# Redesigning a nanobody against a DUF6894 family protein, mutation by mutation

The target is a DUF6894 family protein from unclassified Bradyrhizobium.

Target sequence: MARYFFHSKNGKVTLDEEGLELADIDAVREEAYFFGRETVWATPVSEFWAGESQSVWVTDGPNATGETILRLELSATSSP

Starting nanobody, the first reference: EVQLVESGGGLVQAGGSLRLSCVASGITIRLRLMAWYRQPPGNERDWVATILREQTNYADSVKGRFTVSRDNAKNTLYLQMNSLEPEDTATYYCWDMRKGIWGQGTLVTVSS

In silico complex, binder last:
Amino acid sequence: MARYFFHSKNGKVTLDEEGLELADIDAVREEAYFFGRETVWATPVSEFWAGESQSVWVTDGPNATGETILRLELSATSSP
Amino acid sequence: EVQLVESGGGLVQAGGSLRLSCVASGITIRLRLMAWYRQPPGNERDWVATILREQTNYADSVKGRFTVSRDNAKNTLYLQMNSLEPEDTATYYCWDMRKGIWGQGTLVTVSS
Repeated sequence: MARYFFHSKNGKVTLDEEGLELADIDAVREEAYFFGRETVWATPVSEFWAGESQSVWVTDGPNATGETILRLELSATSSP
Repeated sequence: EVQLVESGGGLVQAGGSLRLSCVASGITIRLRLMAWYRQPPGNERDWVATILREQTNYADSVKGRFTVSRDNAKNTLYLQMNSLEPEDTATYYCWDMRKGIWGQGTLVTVSS
């Protein structure tokens, strides 16, 4: 029923201009979950451990405008 | 029902080029992790390339020669293959990670 915009940061910020039409917040949460999981899966191991946080967030306007509906954030730390 | 249909394979001379297409139905590919794999005759299926949004990754054996891309309006994934070598001979498959679904494959034969 509404259009939601999925953005990511993995060293580089990629903003969503097109969006995806989804029925409700449960559909938004599901899409964000899978998009986030696939973003991590697509990240080379060396880049993953480079110490930068990765995030996925969803807004109700294109190019990260409007309100932020949800955010997923993954950080990893490692000791010698 | 989710379907992936590959096309564009054929016989090509070494040094030539081909562009493979994978038309998806039942899913929208724009935000999904999609991949190309290939299976040489009598061998296991090997990873070729992955695309998620603007992020692409390639197997070392094809880096610099192959380019994965997509056309969101046509819901189609592409593999541009340049400088083809006989060892590139294989059946090429597109793959959707989220559903674990493969296409039927398209055969590429590279002759010397």

Every structure and every effect of a sequence change described here was inferred from a structure prediction model's output; nothing was measured.

## 1. L52N/R53K

The L52N/R53K candidate came with a large predicted loss of affinity, so the reference stayed. Both positions are in CDR2. In the reference, Leu52 packed against Phe35, Glu38, Thr39 and Ala42 of the target, while the Arg53 side chain hydrogen-bonded to the backbone of target Phe6 and packed on Phe35. The candidate had no reliable modelled pose, so its new contacts can't be read. Asparagine, smaller and polar, probably suits Leu52's largely greasy surroundings poorly.

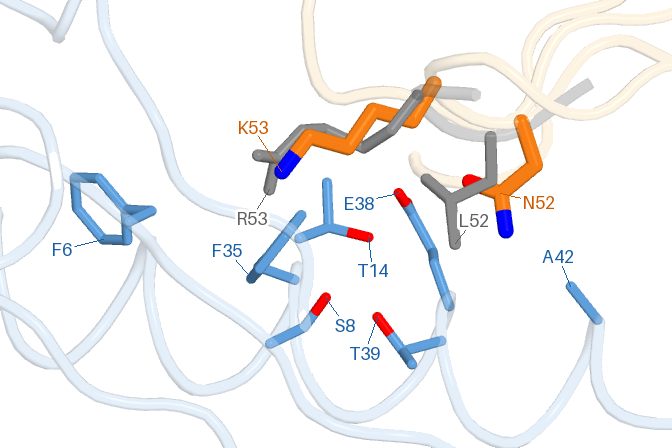
Close-up of L52N/R53K near target Phe6, Phe35, Glu38 and Ala42, with old side chains in gray, new ones in orange and target residues in blue. Here and below, any dashes link polar atoms that lie close in one sampled model; only those that persist from model to model count as bonds in the text.

## 2. L31H/R32Y

The computed effect of L31H/R32Y on binding was strongly unfavorable, and the reference was kept. These neighbors sit in CDR1. Leu31 had packed on target Phe6, while Arg32 made only marginal contact with target Glu38. The model could not place the candidate with confidence. Polar histidine is likely a weaker match than leucine for the ring of Phe6, though the two mutations were not tested apart.

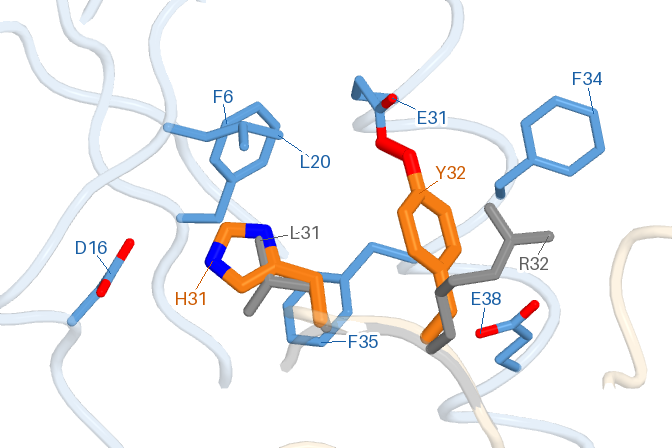
Close-up of L31H/R32Y, with target Phe6, Leu20, Phe35 and Glu38 among the residues drawn.

## 3. L33R/L52M/R53L

By the model's reckoning, the L33R/L52M/R53L candidate was a far weaker binder than the reference, which remained in place. Leu33, in CDR1, had packed on target Glu38, Trp41 and Ala42, with its backbone hydrogen-bonded to Glu38. In CDR2, Leu52 covered Phe35 through Ala42, and Arg53 reached Phe6 and Phe35. No dependable pose emerged for the triple mutant. One plausible cause is Arg33, which puts a charge where a greasy side chain had met Trp41 and Ala42.

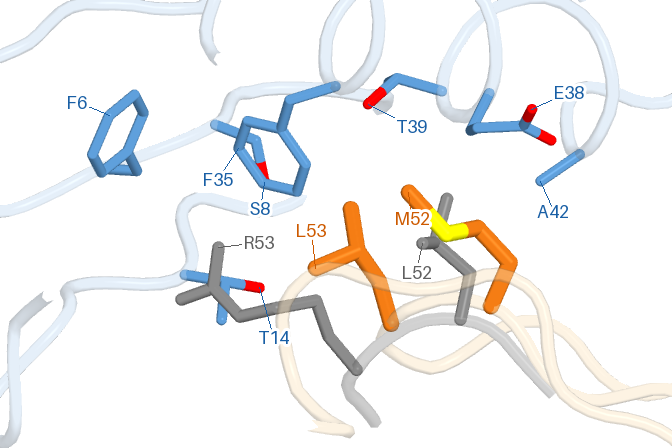
Close-up of R53L and L52M near target Phe6, Phe35, Glu38 and Ala42.

## 4. R30H/Q55I

R30H/Q55I brought a predicted gain in affinity and became the new reference. In CDR1, Arg30 had formed salt bridges with target Asp16 and Glu18 and a hydrogen bond to the backbone of Gly19. His30 instead hydrogen-bonded to Asp16 and packed on Asp16 and Glu18. In CDR2, Gln55 gave up a hydrogen bond to the backbone of Ala42, and Ile55 packed on that residue. Nearby, Thr28 now packed on target Leu20, and Leu31 on Glu31 and Phe35. That wider packing may explain the gain, but the mutations can't be credited separately.

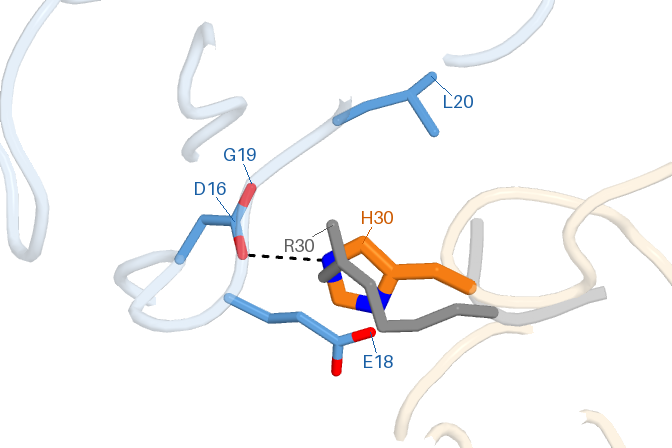
Close-up of R30H beside target Asp16, Glu18, Gly19 and Leu20.

## 5. L31E/R98M

For L31E/R98M, the computed effect on binding was highly unfavorable, leaving the reference unchanged. Leu31 of CDR1 had packed on target Phe6, Glu31 and Phe35. Arg98 of CDR3 had formed salt bridges with target Glu31 and Glu38 and packed on Phe34. The predicted complex was too uncertain to show what replaced them. Charge offers a likely reason: one mutation adds a negative group near an acidic patch, and the other removes the arginine that answered it.

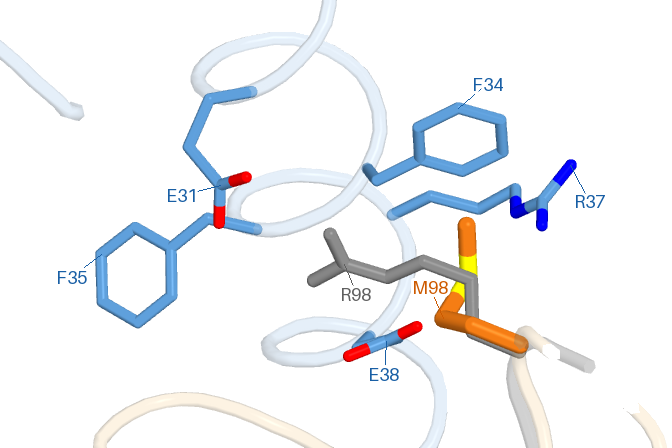
Close-up of R98M, laid onto the earlier design's pose, with target Glu31, Phe34 and Glu38 among the residues drawn.

## 6. R53Q/I55V

The model rated the R53Q/I55V candidate a weaker binder than the reference, so it was not carried forward. Both changes fall in CDR2. Arg53 had hydrogen-bonded to the backbone of target Phe6 and to Ser8; Gln53 made neither bond, packing on Thr14 and Phe35 instead. Val55 lost Ile55's packing on Ala42 and only grazed Thr14. His30 also stopped packing on Asp16. The shorter side chains may simply have reached less of the target.

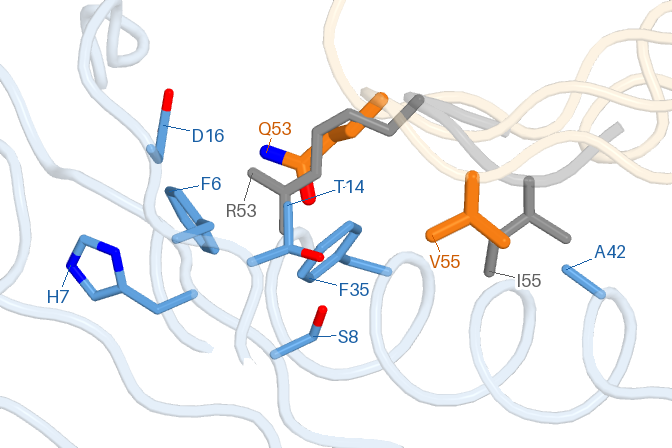
Close-up of R53Q/I55V, with target Phe6, Ser8, Thr14, Phe35 and Ala42 among the residues drawn.

## 7. R32Q/L52F

R32Q/L52F produced a large predicted drop in affinity, and the reference held. Gln32 in CDR1 stayed at the fringe of target Glu38, as Arg32 had. Phe52 in CDR2 kept all of Leu52's partners: Phe35, Glu38, Thr39 and Ala42. The losses were elsewhere: His30 no longer packed on Asp16, Leu31 no longer packed on Glu31, and Arg53 lost its hydrogen bond to the backbone of Phe6. A bulkier ring at 52 could have shifted the loops around it, but that is only an inference.

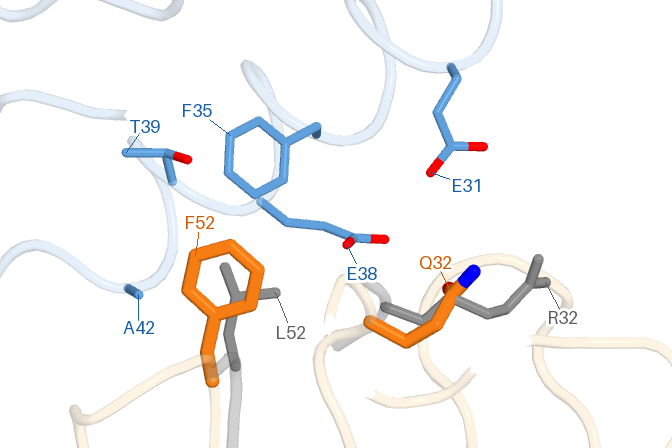
Close-up of L52F/R32Q near target Phe35, Glu38, Thr39 and Ala42.

## 8. R32N/R53W/R98K

The predicted effect of R32N/R53W/R98K was severely unfavorable, so the reference did not change. The mutations span all three CDRs. Arg32 had been peripheral, but Arg53 hydrogen-bonded to the backbone of Phe6 and to Ser8, and Arg98 held salt bridges to target Glu31 and Glu38. The candidate's pose was not trustworthy. Lys98 keeps the positive charge, so charge loss there can't be the explanation; large, aromatic Trp53 may have fit badly in arginine's place.

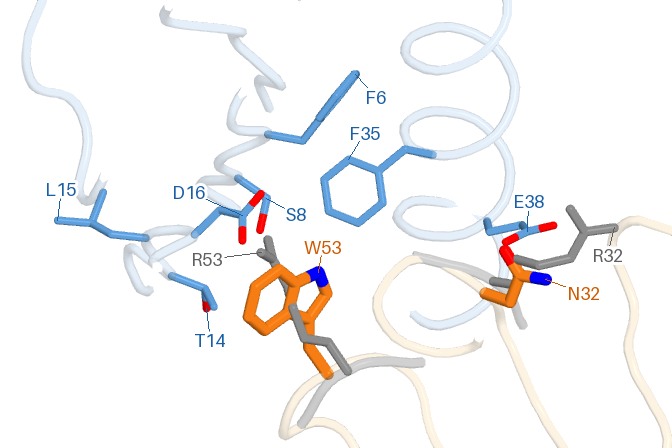
Close-up of R53W/R32N, with target Phe6, Ser8, Phe35 and Glu38 among the residues drawn.

## 9. H30S/I55Q

In the model's estimate, the H30S/I55Q candidate bound far more weakly than the reference, which was retained. His30 in CDR1 had hydrogen-bonded to target Asp16 and packed on Asp16 and Glu18. Ser30 lost all of that and only brushed Leu20. In CDR2, Gln55 still packed on Ala42 and added a hydrogen bond to its backbone, while Arg53 lost its bond to Ser8. Small Ser30, out of reach of the acidic pair, is the likelier source of the loss.

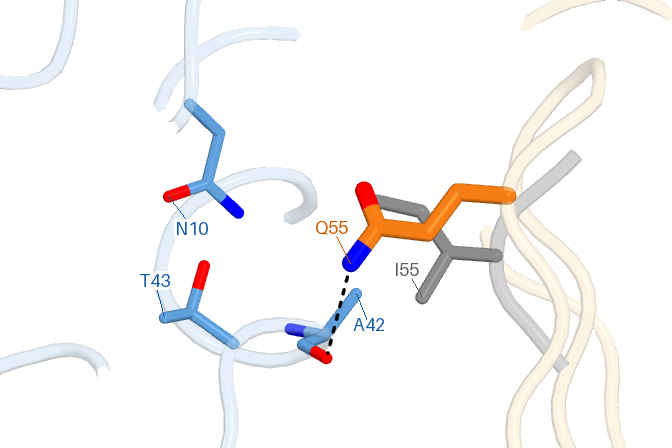
Close-up of I55Q beside target Asn10, Ala42 and Thr43.

## 10. L31M/L33N

L31M/L33N gave a predicted loss of affinity, and the reference stayed. Both positions belong to CDR1. Met31 kept Leu31's packing on target Phe6, Glu31 and Phe35 and added Leu20. Asn33 kept the backbone hydrogen bond to Glu38 and the packing there, but lost contact with Trp41. Arg53 also lost its hydrogen bond to Ser8. The smaller, polar asparagine probably serves Trp41 less well than leucine.

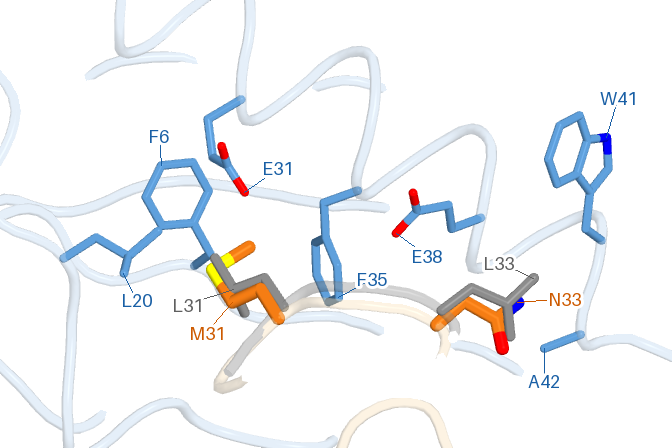
Close-up of L31M/L33N, with target Phe6, Leu20, Glu38 and Trp41 among the residues drawn.

## 11. L31K/L33Y/R53K

The effect computed for L31K/L33Y/R53K was strongly unfavorable, so the reference carried on. In CDR1, Leu31 had packed on target Phe6, Glu31 and Phe35, and Leu33 on Glu38 and Trp41. In CDR2, Arg53 had bonded to the backbone of Phe6 and to Ser8. The model gave no clear picture of the replacements. Charged Lys31 is likely a poor substitute for leucine against the two phenylalanines, though any of the three could have contributed.

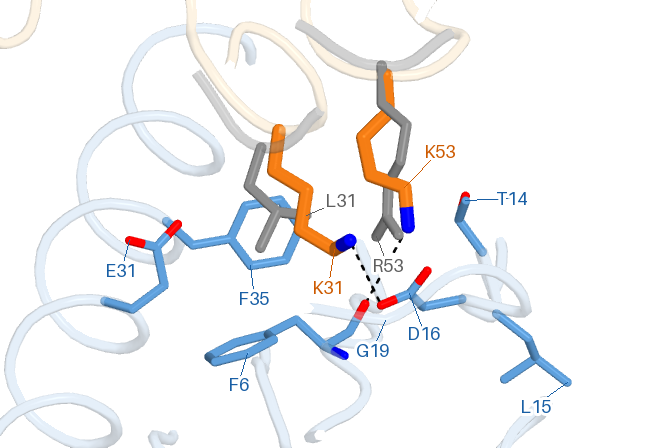
Close-up of R53K/L31K, with target Phe6, Asp16, Glu31 and Phe35 among the residues drawn.

## 12. T28N/R53M/I55Q

By the model's reckoning, the T28N/R53M/I55Q candidate was a stronger binder than the reference, and it took over that role. Asn28 in CDR1 kept Thr28's packing on target Leu20. In CDR2, Met53 gave up Arg53's hydrogen bonds to the backbone of Phe6 and to Ser8, but packed on Thr14, Asp16 and Phe35. Gln55, the residue found in the starting design, hydrogen-bonded to Asn10 in place of Ile55's packing on Ala42. His30 lost its packing on Asp16. Greasy Met53 may suit Phe35 well, but the gain belongs to the set.

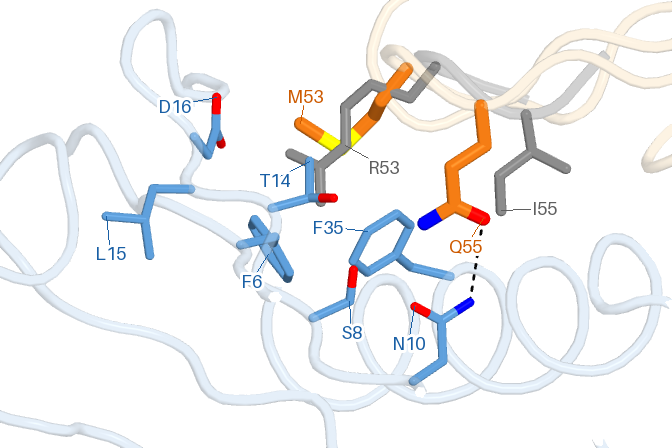
Close-up of R53M/I55Q, with target Asn10, Thr14, Asp16 and Phe35 among the residues drawn.

## 13. N57T/M97I

N57T/M97I left predicted affinity about level, and the reference was kept. In CDR2, Asn57 had hydrogen-bonded to the backbone of target Ala42; Thr57 made no lasting contact. In CDR3, Ile97 kept Met97's packing on Trp41 but lost the packing on Glu38. Ile97 is still greasy, which may be enough for Trp41. The level result suggests that the lost contacts mattered little, unless opposing effects canceled.

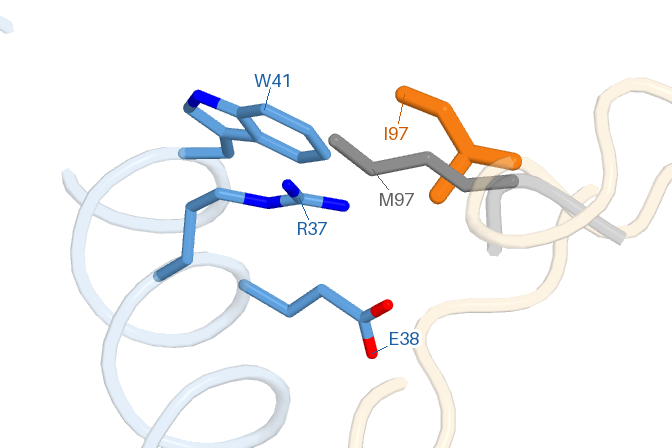
Close-up of M97I beside target Arg37, Glu38 and Trp41.

## 14. R32H/L33M/M97D

The predicted effect of R32H/L33M/M97D on binding was unfavorable, and the reference stayed. In CDR1, His32 remained marginal to target Glu38, and Met33 kept all of Leu33's contacts with Glu38, Trp41 and Ala42. In CDR3, Asp97 replaced Met97's packing on Glu38 and Trp41 with a negative charge close to Glu38. The backbone of Arg98 gained a hydrogen bond to Glu38, but Leu31 lost Leu20 and Asn57 lost its bond to Ala42. Repulsion between Asp97 and Glu38 is the likeliest reason for the loss.

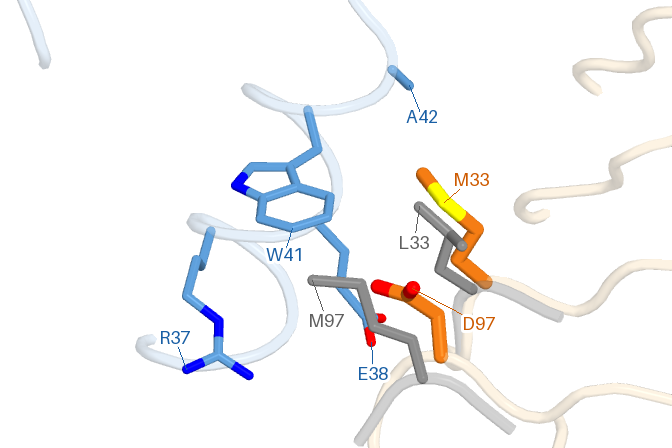
Close-up of L33M/M97D beside target Arg37, Glu38, Trp41 and Ala42.

## 15. L33R/Q55L

The model scored the L33R/Q55L candidate as a far weaker binder than the reference, which was not replaced. In CDR1, Arg33 still packed on target Glu38 and Trp41, but lost Ala42 and the backbone hydrogen bond to Glu38. In CDR2, Leu55 made no steady contact where Gln55 had bonded to Asn10. Leu52 and Asn57 also lost their contacts with Ala42. Leucine cannot replace glutamine's side-chain hydrogen bond, and long, charged Arg33 may have disturbed the packing; the two effects can't be separated.

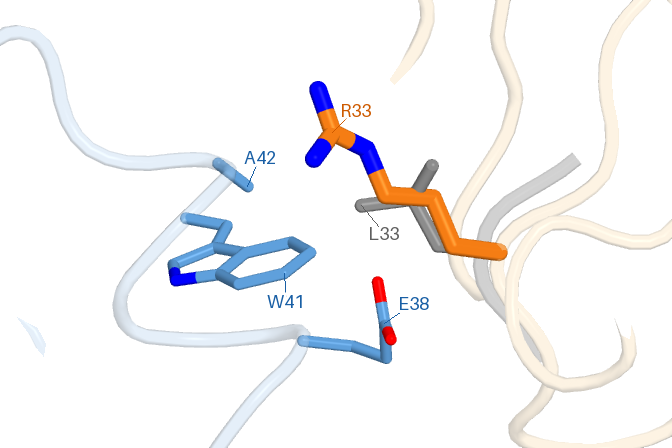
Close-up of L33R beside target Glu38, Trp41 and Ala42.

## 16. R32V/L33F/L52M

R32V/L33F/L52M carried a large predicted affinity loss, so the reference remained. Arg32 had barely met the target. Leu33 in CDR1 and Leu52 in CDR2 were much more engaged, together covering target Phe35, Glu38, Thr39, Trp41 and Ala42. The candidate's placement was too uncertain to interpret. Since the new residues are all greasy, lost hydrophobicity is not the issue; a mismatch in size or shape is more likely.

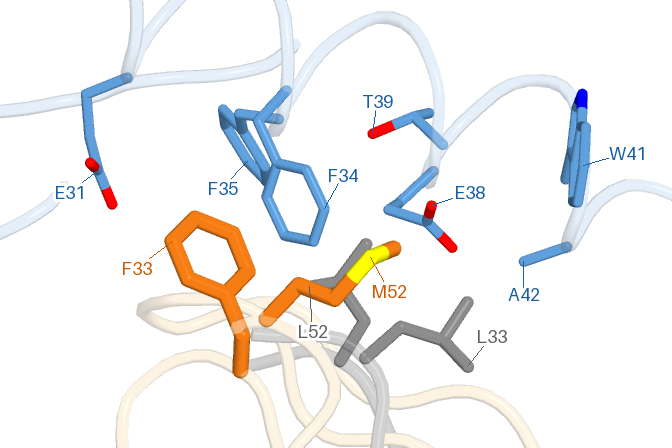
Close-up of L52M/L33F, with target Phe35, Glu38, Trp41 and Ala42 among the residues drawn.

## 17. R32H/G100D

The computed effect of R32H/G100D was favorable, and this candidate became the reference. His32 in CDR1 stayed at the margin of target Glu38, just as Arg32 had. In CDR3, neither Gly100 nor Asp100 made a steady contact with the target. The contacts therefore don't explain the gain, and nothing here shows which mutation was responsible.

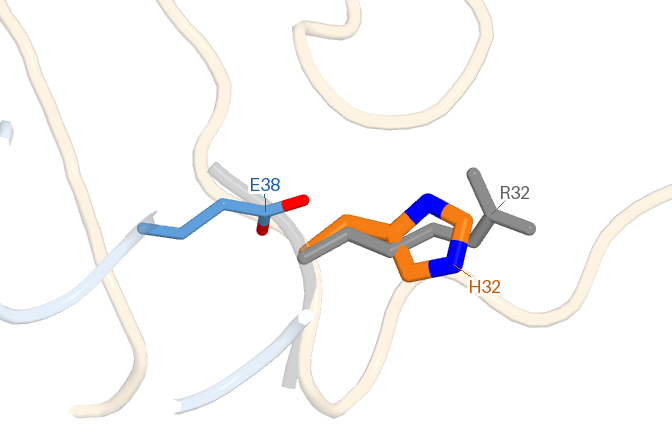
Close-up of R32H beside target Glu38.

## 18. L33I/R98W

In the model's view, the L33I/R98W candidate was a much weaker binder than the reference, which stood. Leu33 in CDR1 had packed on target Glu38, Trp41 and Ala42, with a backbone hydrogen bond to Glu38. Arg98 in CDR3 had paired with Glu31 and Glu38 and packed on Phe34 and Glu38. The new arrangement could not be modelled reliably. Tryptophan has no positive charge to offer the two glutamates, which probably cost more than the modest change from leucine to isoleucine.

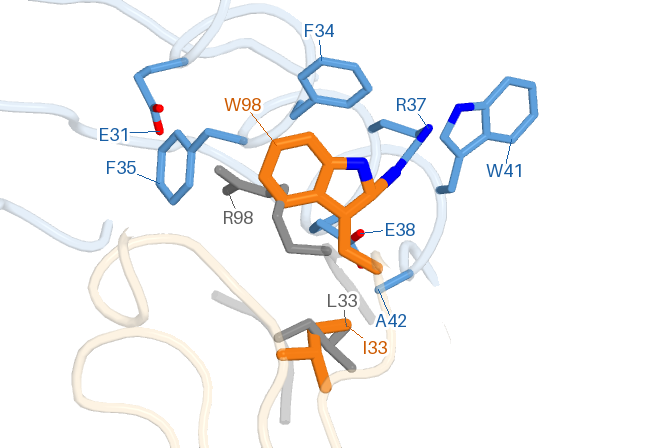
Close-up of R98W/L33I, with target Glu31, Phe34, Glu38 and Trp41 among the residues drawn.

## 19. L31F/T50I

L31F/T50I led to a large predicted loss of affinity, and the reference was left as it was. In CDR1, Phe31 kept Leu31's packing on target Phe6 and Leu20 but exchanged Glu31 and Phe35 for Asp16 and Gly19. In CDR2, Ile50 packed on Trp41 and Ala42, where Thr50 had made only slight contact with Trp41. His30 lost its hydrogen bond to Asp16. The larger Phe31 may have displaced His30, outweighing the added packing at position 50.

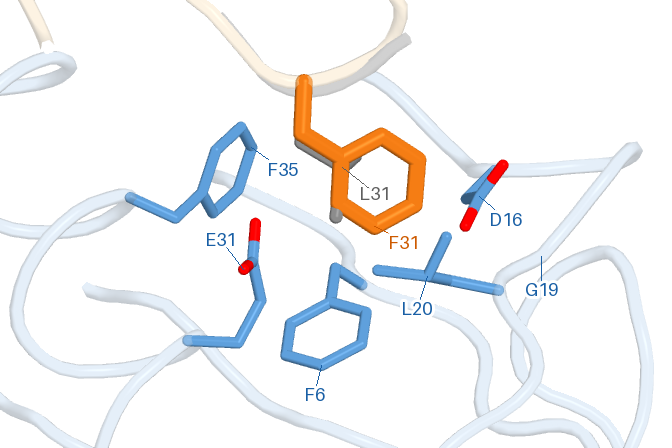
Close-up of L31F, with target Phe6, Asp16, Glu31 and Phe35 among the residues drawn.

## The final design

The best design overall was the R32H/G100D candidate, with a large predicted improvement over the start and a confidently modelled interface. It differs from the starting nanobody by T28N, R30H, R32H, R53M and G100D.

Final design: EVQLVESGGGLVQAGGSLRLSCVASGINIHLHLMAWYRQPPGNERDWVATILMEQTNYADSVKGRFTVSRDNAKNTLYLQMNSLEPEDTATYYCWDMRKDIWGQGTLVTVSS

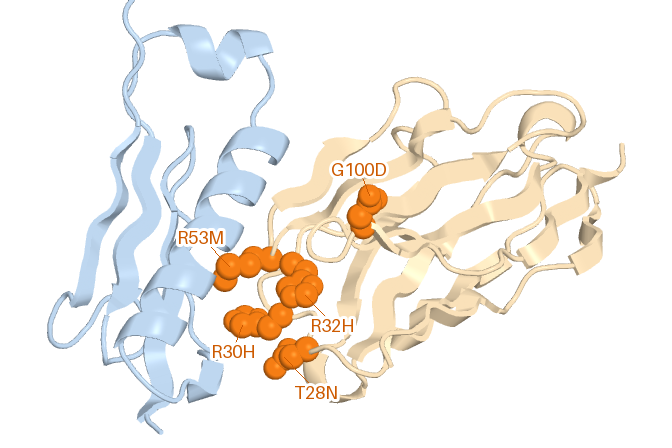
The whole final complex, with the target in pale blue, the binder in pale orange and the side chains that differ from the start shown as orange spheres.

## What this target wants from a binder

The predictions favor a greasy core with a few well-placed polar groups. Leucine is the preferred residue at binder positions 31, 33 and 52, facing target Phe6, Phe35, Trp41 and Ala42. Every replacement tried there came with a predicted loss, including other greasy residues, though always alongside another mutation.

At position 98, keep arginine for target Glu31 and Glu38. Methionine, tryptophan and even lysine all appeared in losing combinations. At 97, a greasy side chain suits Trp41, and a negative charge near Glu38 is best avoided. At 30, histidine looks well matched to Asp16 and Glu18, while serine appears too small.

Position 53 favors methionine, with less certainty because its gain came in a set. Position 55 depends on context: glutamine and isoleucine each appeared in both winning and losing combinations. Positions 32 and 100 touch the target little, so the benefit of their joint change remains unexplained.